Designing a minibinder for a phage head-tail adapter protein

The target is a phage head-tail adapter protein from the Bacillus cereus group.

Target sequence: MALEQHRKTFNDGFVSVMKQETIRNAAKKVIGHKPIEIAKLRFSETFIREMDIQFADSIGGQLDMKIEVLNAPVFNHKSVDKFIVQLRDENYSIIKTDKYKNSLYIYLQRVGEQLDESK

Starting binder sequence: GDEEIIKEAKEKAKELIKEYKKKGYEETDGLLRMRDPDNPDEWVDVIALVNEEEDVVHYFAFRNGELVGEATEPLN

A model of the two together, with the target as the first chain:
Amino acid sequence: MALEQHRKTFNDGFVSVMKQETIRNAAKKVIGHKPIEIAKLRFSETFIREMDIQFADSIGGQLDMKIEVLNAPVFNHKSVDKFIVQLRDENYSIIKTDKYKNSLYIYLQRVGEQLDESK
Amino acid sequence: GDEEIIKEAKEKAKELIKEYKKKGYEETDGLLRMRDPDNPDEWVDVIALVNEEEDVVHYFAFRNGELVGEATEPLN
């Protein structure tokens, strides 16, 4: 058996990809939102470069973590920037993604910090 | 758990996986499960195979250990 492939492993744990679902009452009024898991993947945490931090700062964000995952079909959606990534019981929003070969690099910002700012 | 389900699925798809490996695909564990696109209330367990030369991924989708679908998607 040839293990030519460490590209089939992502070794730092698991992430859940979540999307927000609108909750409505019987009158169809929006009463809230909840995250709903739509996929589970392995990931690797990757090194954050200075240019990554500068990019996040330039758009008013804060880069808290950068991860690599398989570029899976769930990410072929034009609303992927609205997904929530749950990792080790913390929720992150996506600042941007970069595709490279069979991988997707995801730039993450912790959600709680953003919600605090909007109050 | 999830490891047992994946092992059962691999055994049931063994010949299909062999055929894809002959074509230059390699298994990855980078995707474990997802919602079924045709039935979003249901989960499928996934065995993914990547072909870097062709820049594609092939997925075998399983429900309760049974093969219920497959697809090939570009990786770009």
């Amino acid at each position: 058996m040839a293990l030519e492939q460490h590209r089939k492993t992502f070794n730092d744990g698991f992430v859940s990809v979540m999307k927000q679902e609108t909750i409505r009452n019987a009158a169809k009024k929006v009463i809230g939102h909840k995250p709903i898991e739509i996929a589970k993947l392995r990931f690797s945490e990757t090194f954050i470069r200075e240019m990554d931090i500068q990019f996040a700062d330039s758009i008013g964000g804060q880069l808290d973590m950068k991860i690599e995952v398989l570029n899976a079909p769930v990410f072929n959606h034009k609303s992927v920037d609205k997904f929530i990534v749950q990792l080790r019981d913390e929720n992150y929003s996506i600042i941007k993604t970069d595709k490279y070969k069979n991988s997707l690099y995801i730039y993450l910002q912790r959600v709680g910090e953003q919600l605090d700012e909007s109050k | 758990g999830d490891e047992e389900i994946i092992k059962e699925a691999k055994e049931k798809a063994k010949e299909l996986i062999k055929e894809y490996k002959k074509k230059g695909y390699e298994e990855t564990d980078g995707l474990l499960r997802m919602r079924d696109p045709d039935n979003p209330d249901e989960w499928v367990d996934v065995i993914a195979l990547v072909n870097e030369e062709e820049d594609v991924v092939h997925y075998f989708a399983f429900r309760n250990g049974e093969l219920v679908g497959e697809a090939t998607e570009p990786l770009n």

All structures and binding outcomes here are computed predictions, and none has been checked by experiment.

What does Trp43Lys do in the binder's second strand? It leaves predicted binding about the same. The model cannot place the binder reliably on the target with either the aromatic ring or the positively charged lysine, so there are no contacts to compare. The starting design remains the best design so far.

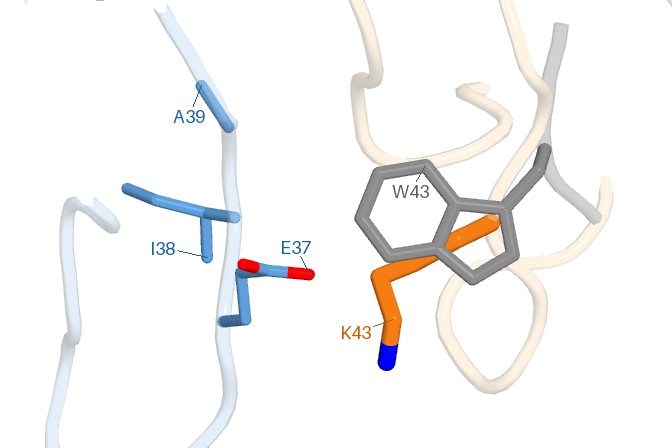
Trp43Lys near target Glu37, Ile38 and Ala39, with the old side chain gray, the new one orange and target residues blue. Dashes in these pictures mark polar contacts in a single prediction; only those that persist from model to model count as bonds in the text.

How does Leu75Phe fare, in the loop at the binder's C-terminal end? It is predicted to improve binding. The binder now takes a defined position, with Phe75 resting against target Lys101 and Asn102. A broad ring may suit the hydrocarbon stretch of that lysine, although there is no reliable earlier pose for comparison. Phe75 is carried forward.

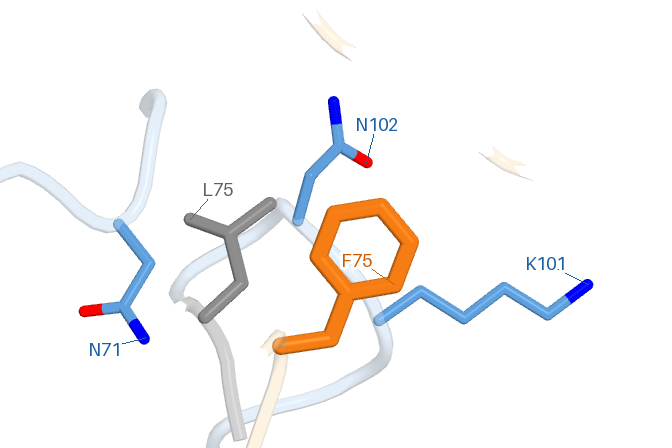
Leu75Phe with target Asn71, Lys101 and Asn102.

What happens when Ala48Gly and Tyr59Asn are made together in the second and third strands? Predicted binding hardly changes. Gly48 loses the alanine's faint contact with target Leu70, and the shorter Asn59 only grazes target Pro73, which the tyrosine lay against. A new hydrogen bond from the backbone of binder Phe75 to target Asn71 may offset these losses. Neither edit is kept.

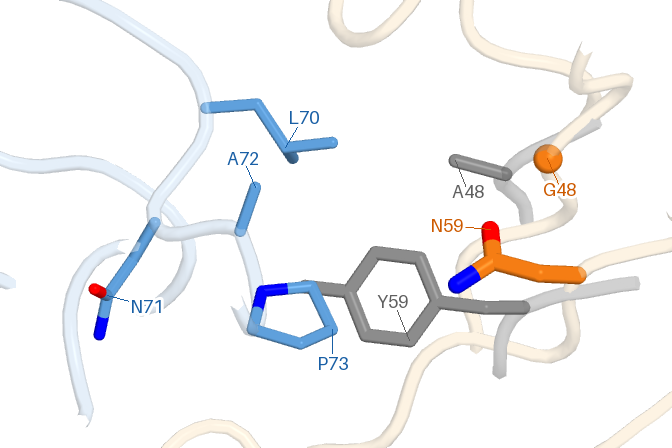
Ala48Gly and Tyr59Asn with target Leu70, Asn71, Ala72 and Pro73.

What comes of pairing the loop edits Glu26Arg and Phe75Ala? The design is about as likely to bind as before, by the model. Glu26 sat against target Arg7, whereas the positive Arg26 only brushes His6 and Arg7. Ala75 loses the ring's contacts with target Lys101 and Asn102, while binder Glu73 gains a hydrogen bond to target Asn76. The ring seems dispensable in this combination, but the pair is not adopted.

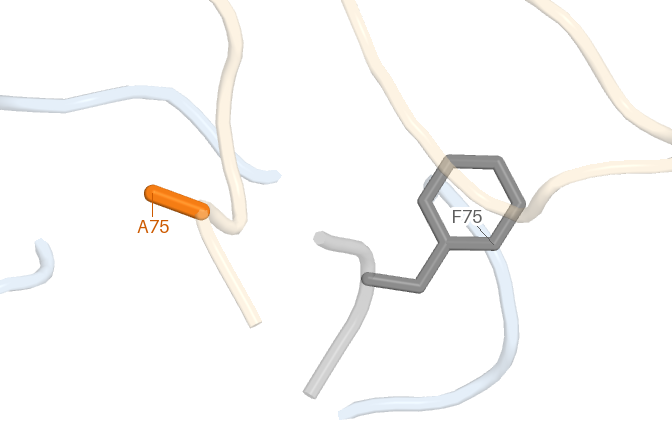
Phe75Ala, with the old binder laid onto the new pose and no target residue close enough to draw.

What is the effect of Leu32Ala in the binder's first strand? It is expected to help. Leu32 touched target Phe14 and Lys40 and formed a backbone hydrogen bond with Lys40. With alanine the pose shifts, and Ala32 sits against target Leu41. Binder Leu31 now lies along target Arg42 and takes over from Gly30 as its backbone partner, while binder Asp29 trades its salt bridge and packing with Arg42 for a hydrogen bond from its own backbone. The smaller side chain probably lets the two proteins' strands pair in a more favorable alignment. Ala32 joins the best design so far.

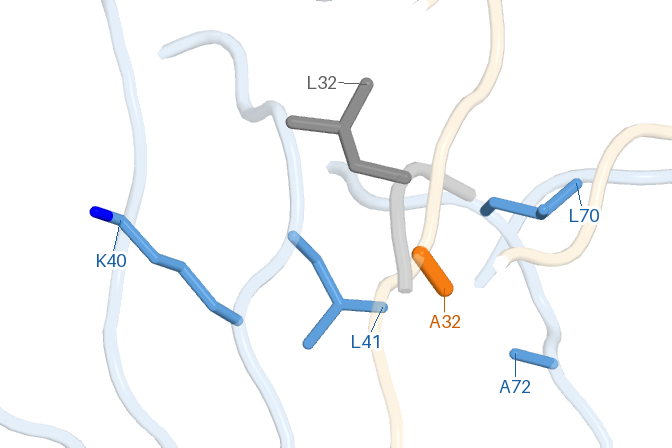
Leu32Ala with target Lys40, Leu41, Leu70 and Ala72, the old binder laid onto the new pose.

How does the binder respond to Leu31Gln together with Phe75Leu? The pair is expected neither to help nor to hurt. In the first strand, polar Gln31 keeps the backbone hydrogen bond and packing with target Arg42 but loses the leucine's contact with target Phe14. Leu75 meets target Lys101 as the ring did, and binder Val57 loses touch with target Asn102. Both edits are set aside.

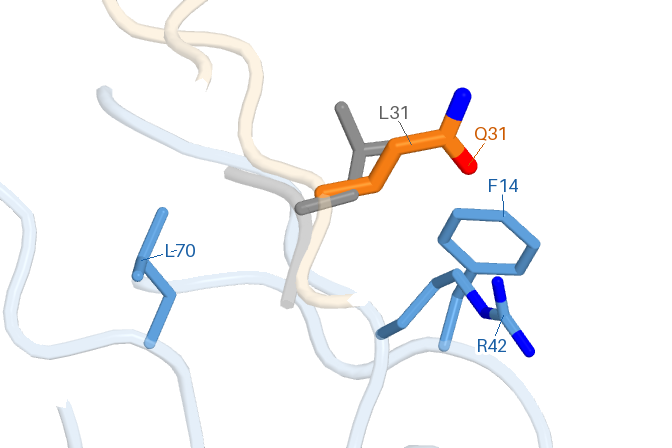
Leu31Gln with target Phe14, Arg42 and Leu70.

What about Ala61Leu, in the third strand, combined with Phe75Leu? Predicted binding stays roughly level. Position 61 makes no lasting target contact with either side chain, and Leu75 reaches target Asn102 as well as Lys101. Binder Asp2 gains a salt bridge to target Lys40, while Asp29 loses its hydrogen bond to target Arg42. The best design so far is unchanged.

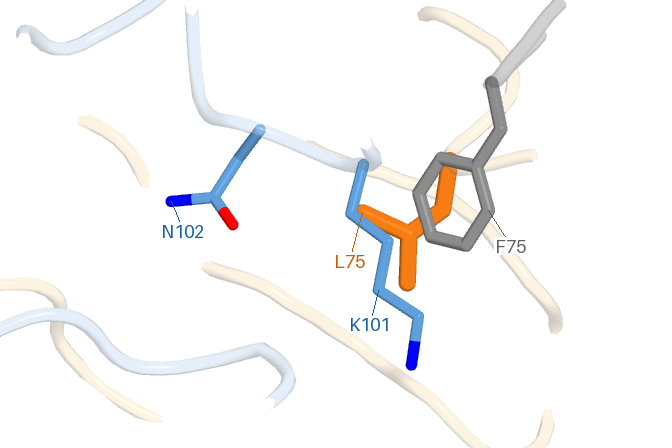
Phe75Leu, made alongside Ala61Leu, with target Lys101 and Asn102.

What does Phe75Leu do alone? It makes little predicted difference. Leucine lies against target Lys101 and Asn102, where phenylalanine was touching only Lys101, and binder Asp29 picks up contact with target Thr9. With Ala32 in place, either hydrophobic side chain appears to serve. Phe75 stays.

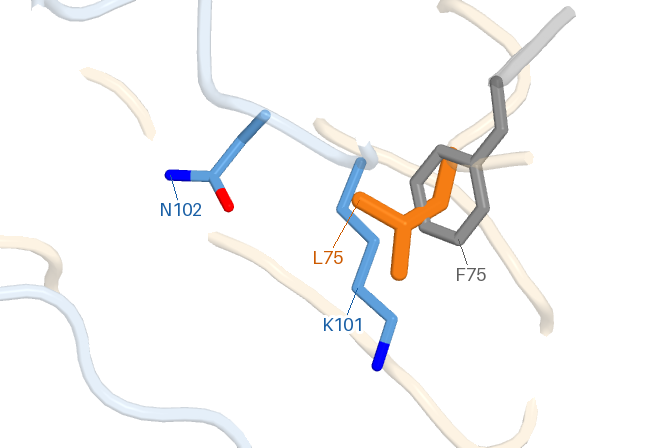
Phe75Leu on its own, with target Lys101 and Asn102.

How does Val50Met in the second strand affect the design? It is no more or less likely to bind, by the model. Valine touches target Asn102, while the longer, flexible methionine touches Lys101 instead. This looks like an even exchange along the same target loop, and Val50 is retained.

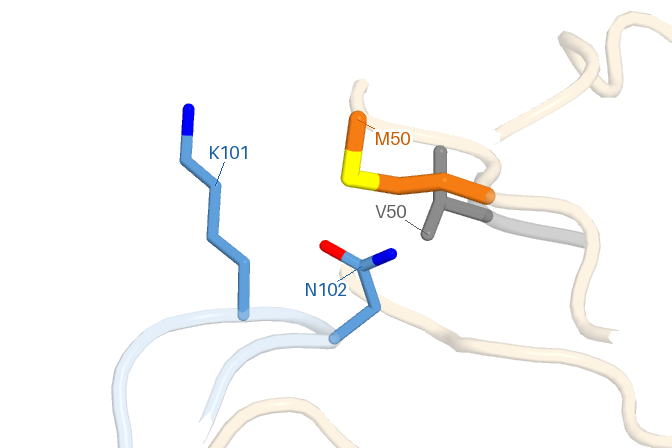
Val50Met with target Lys101 and Asn102.

What follows from Glu27Gln, in the loop before the binder's first strand? It is predicted to impair binding. Glu27 only skimmed target His6, and the neutral Gln27 skims Arg7 and Lys8, but the pose shifts. Binder Leu31 loses its backbone pairing and packing with target Arg42, and Asp29 goes back to a salt bridge and packing with that arginine in place of its backbone hydrogen bond. Binder Thr28 gains a hydrogen bond to the backbone of target Lys8. The likely cost is the partial undoing of the arrangement that came with Ala32, and the edit is dropped.

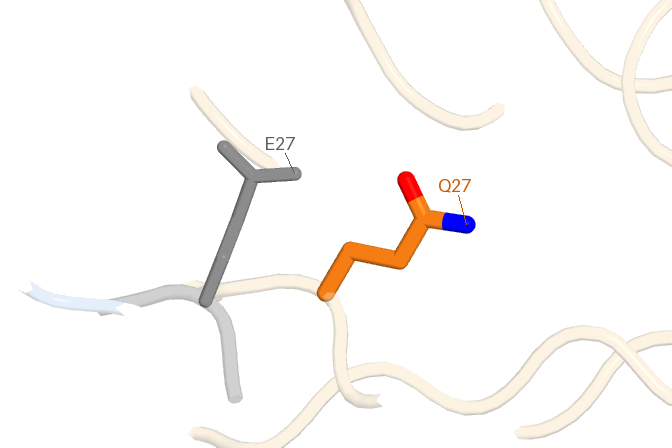
Glu27Gln, with no target residue close enough to draw.

And what does Glu27Asp do at the same position? Predicted binding is essentially unchanged. The shorter aspartate has no steady contact with the target. Binder Asp2 gains a salt bridge to target Lys40, and binder Met34 loses contact with target Ala39. Taken with the glutamine result, this suggests that negative charge matters more here than length, perhaps because the nearby target loop is positive. Glu27 remains.

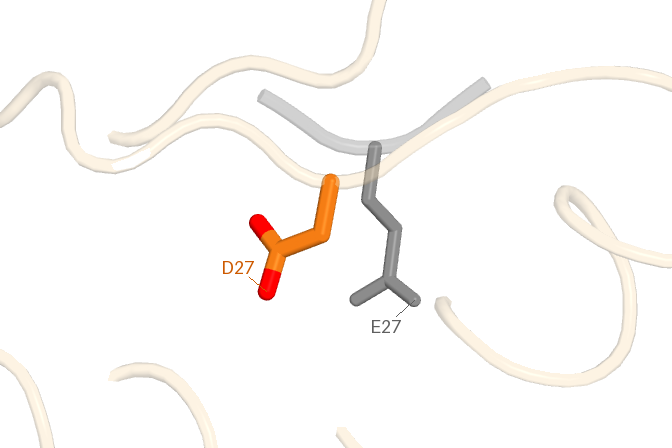
Glu27Asp, with no target residue near enough to show.

What happens with Glu3Leu in the binder's first helix? The edit has little effect on predicted binding. Leucine cannot form the glutamate's salt bridge to target Arg42 and finds no other partner. Binder Asp2, however, gains a salt bridge to target Lys40, and Asp29 touches target Thr9. The Glu3 bridge therefore seems replaceable, but the edit is not kept.

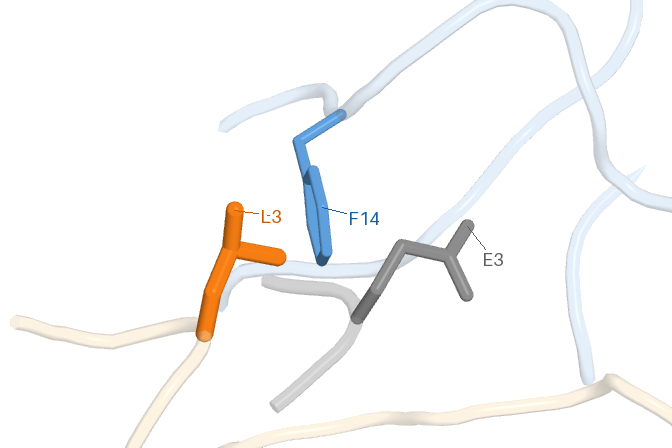
Glu3Leu with target Phe14, the old binder laid onto the new pose.

How does Lys12Ala fare, farther along that helix? It makes the design more likely to bind, by the model. Neither side chain holds a contact with the target, so the contacts do not explain the gain. Alanine may stabilize the helix, or removing a positive charge may suit a target surface rich in lysine and arginine. Ala12 is carried forward.

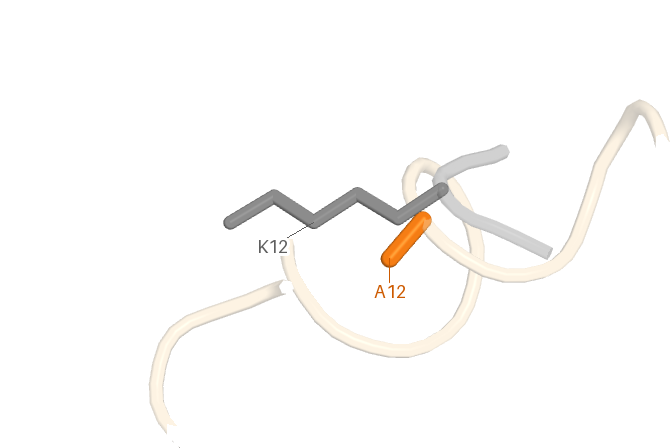
Lys12Ala, with no target residue close enough to draw.

What does Leu31Gln do as a single edit? It is expected to hurt. Gln31 still pairs with the backbone of target Arg42 and lies against that residue, but it loses target Phe14. Binder Glu3 moves into contact with Phe14, and Asp29 loses its hydrogen bond to Arg42. A polar amide is probably a poorer neighbor for the ring than leucine. Since the same edit was tolerated alongside Phe75Leu, before Ala12 was present, its cost seems to depend on the rest of the binder. Leu31 stays.

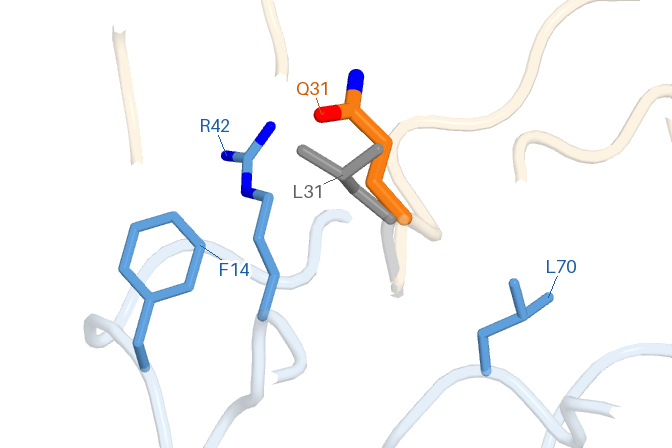
Leu31Gln on its own, with target Phe14, Arg42 and Leu70.

What is the result of Ile6Pro in the first helix? The design becomes less likely to bind, by the model. Ile6 rests on target Phe14, and proline loses that hydrophobic contact, although binder Ala48 gains one with target Leu70. Proline also lacks the backbone NH that a helix uses for hydrogen bonding, so both lost packing and a distorted helix could contribute. Ile6 is retained.

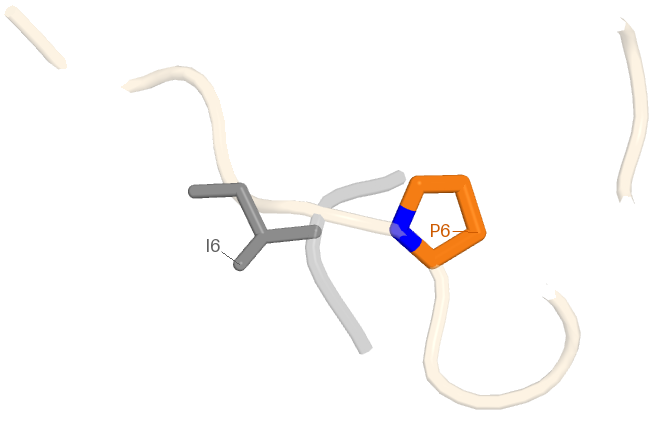
Ile6Pro, with the old binder laid onto the new pose and no target residue close enough to draw.

How about Ala71Met in the binder's fourth strand? It is predicted to impair binding. Alanine has no steady target contact, and methionine reaches just far enough to graze target Pro73. That light touch does not explain the decline, though the extra bulk might crowd its neighbors. The edit is discarded.

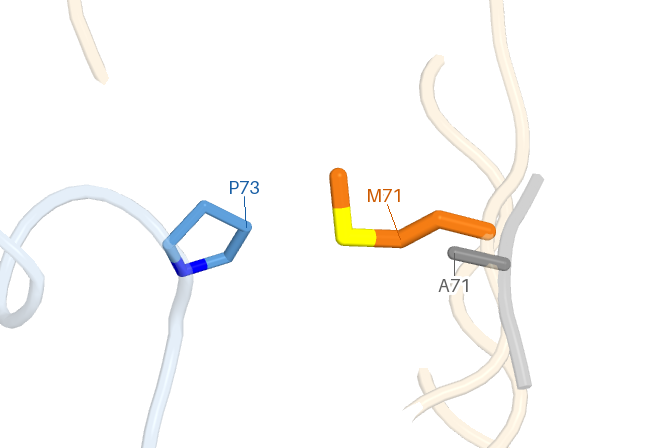
Ala71Met with target Pro73.

What does Arg33Pro do in the first strand? It is expected to hurt a great deal. Arg33 forms a backbone hydrogen bond with target Lys40, and with proline the model can no longer place the binder reliably. Proline cannot donate a backbone hydrogen bond and fits poorly within a strand, so it probably breaks the pairing between the two proteins. Arg33 stays.

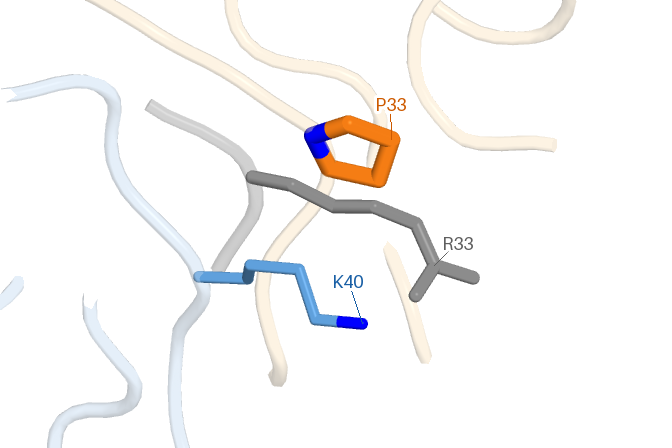
Arg33Pro with target Lys40.

What comes of Glu52Val, in the loop after the second strand? It is predicted to impair binding. Glu52 forms a salt bridge with target Lys101, whereas the short, uncharged valine makes no lasting target contact. Losing that charge pair is the likely cause, and the best design so far keeps Glu52.

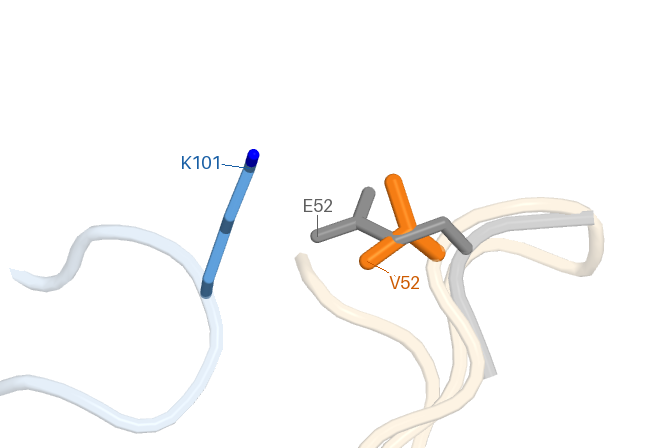
Glu52Val with target Lys101.

What happens when Gly1Ser and Phe75Leu are made at opposite ends of the binder? The pair is predicted to improve binding greatly. Position 1 has no steady target contact before or after, and Leu75 touches target Lys101 just as phenylalanine did. Binder Ile5 gains contact with target Lys40, while Trp43 loses target Ala39 and Tyr59 loses a hydrogen bond to the backbone of target Asn71. These changes do not readily account for so large a gain. Serine may cap the start of the first helix, and Phe75Leu alone was neutral in an earlier design, but Gly1Ser was never tried alone, so the credit belongs to the pair. Both edits are kept.

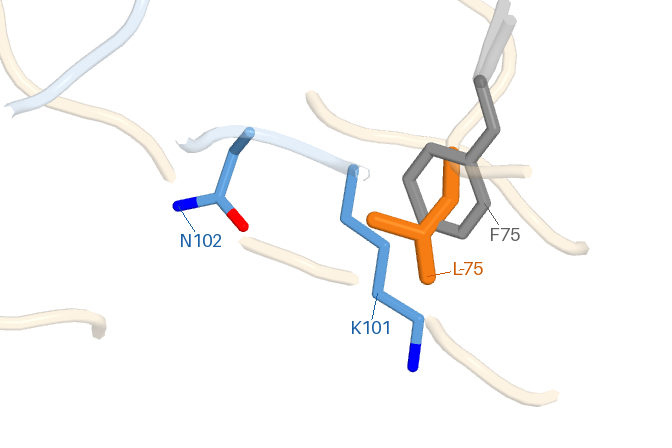
Phe75Leu, made alongside Gly1Ser, with target Lys101 and Asn102.

This last design is the best overall, with a confidently modelled interface, and it is predicted to be far more likely to bind than the start. It carries Gly1Ser, Lys12Ala and Leu32Ala, with position 75 back at its original leucine.

Final binder sequence: SDEEIIKEAKEAAKELIKEYKKKGYEETDGLARMRDPDNPDEWVDVIALVNEEEDVVHYFAFRNGELVGEATEPLN

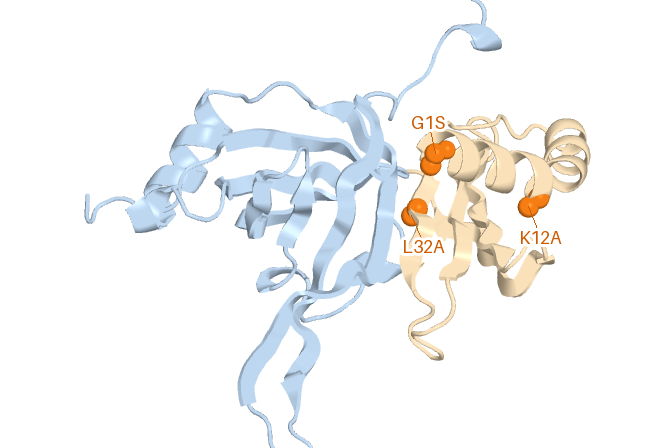
The final complex, with the target pale blue, the binder pale orange and side chains that differ from the start as orange spheres.

The predictions favor a binder that pairs a strand with the target's own, using backbone hydrogen bonds from binder Leu31 to target Arg42, Arg33 to Lys40 and Arg35 to Ile38. Within that strand, they prefer a small alanine at position 32, against target Leu41. They also favor hydrophobic side chains at binder positions 6 and 31, which join Ile5 in covering target Phe14.

Around this core, binder Trp43 lies against target Glu37 and Ile38, while Met34, Val46 and Tyr59 together cover the hydrophobic patch of target Leu70, Pro73 and Val74, though these contacts are less well tested. Binder Val50, Val57 and Leu75 meet the target's Lys101 and Asn102 loop, where positions 50 and 75 tolerate some variation. Acidic residues are favored at binder position 52, which can pair with target Lys101, and at position 27. Away from the contacts, the model prefers Ala12, and Ser1 in combination with Leu75.

The predictions argue most strongly against proline at position 33 in the pairing strand. They also disfavor proline at 6, glutamine in place of Leu31, methionine at 71, and loss of the negative charge at 27 or 52.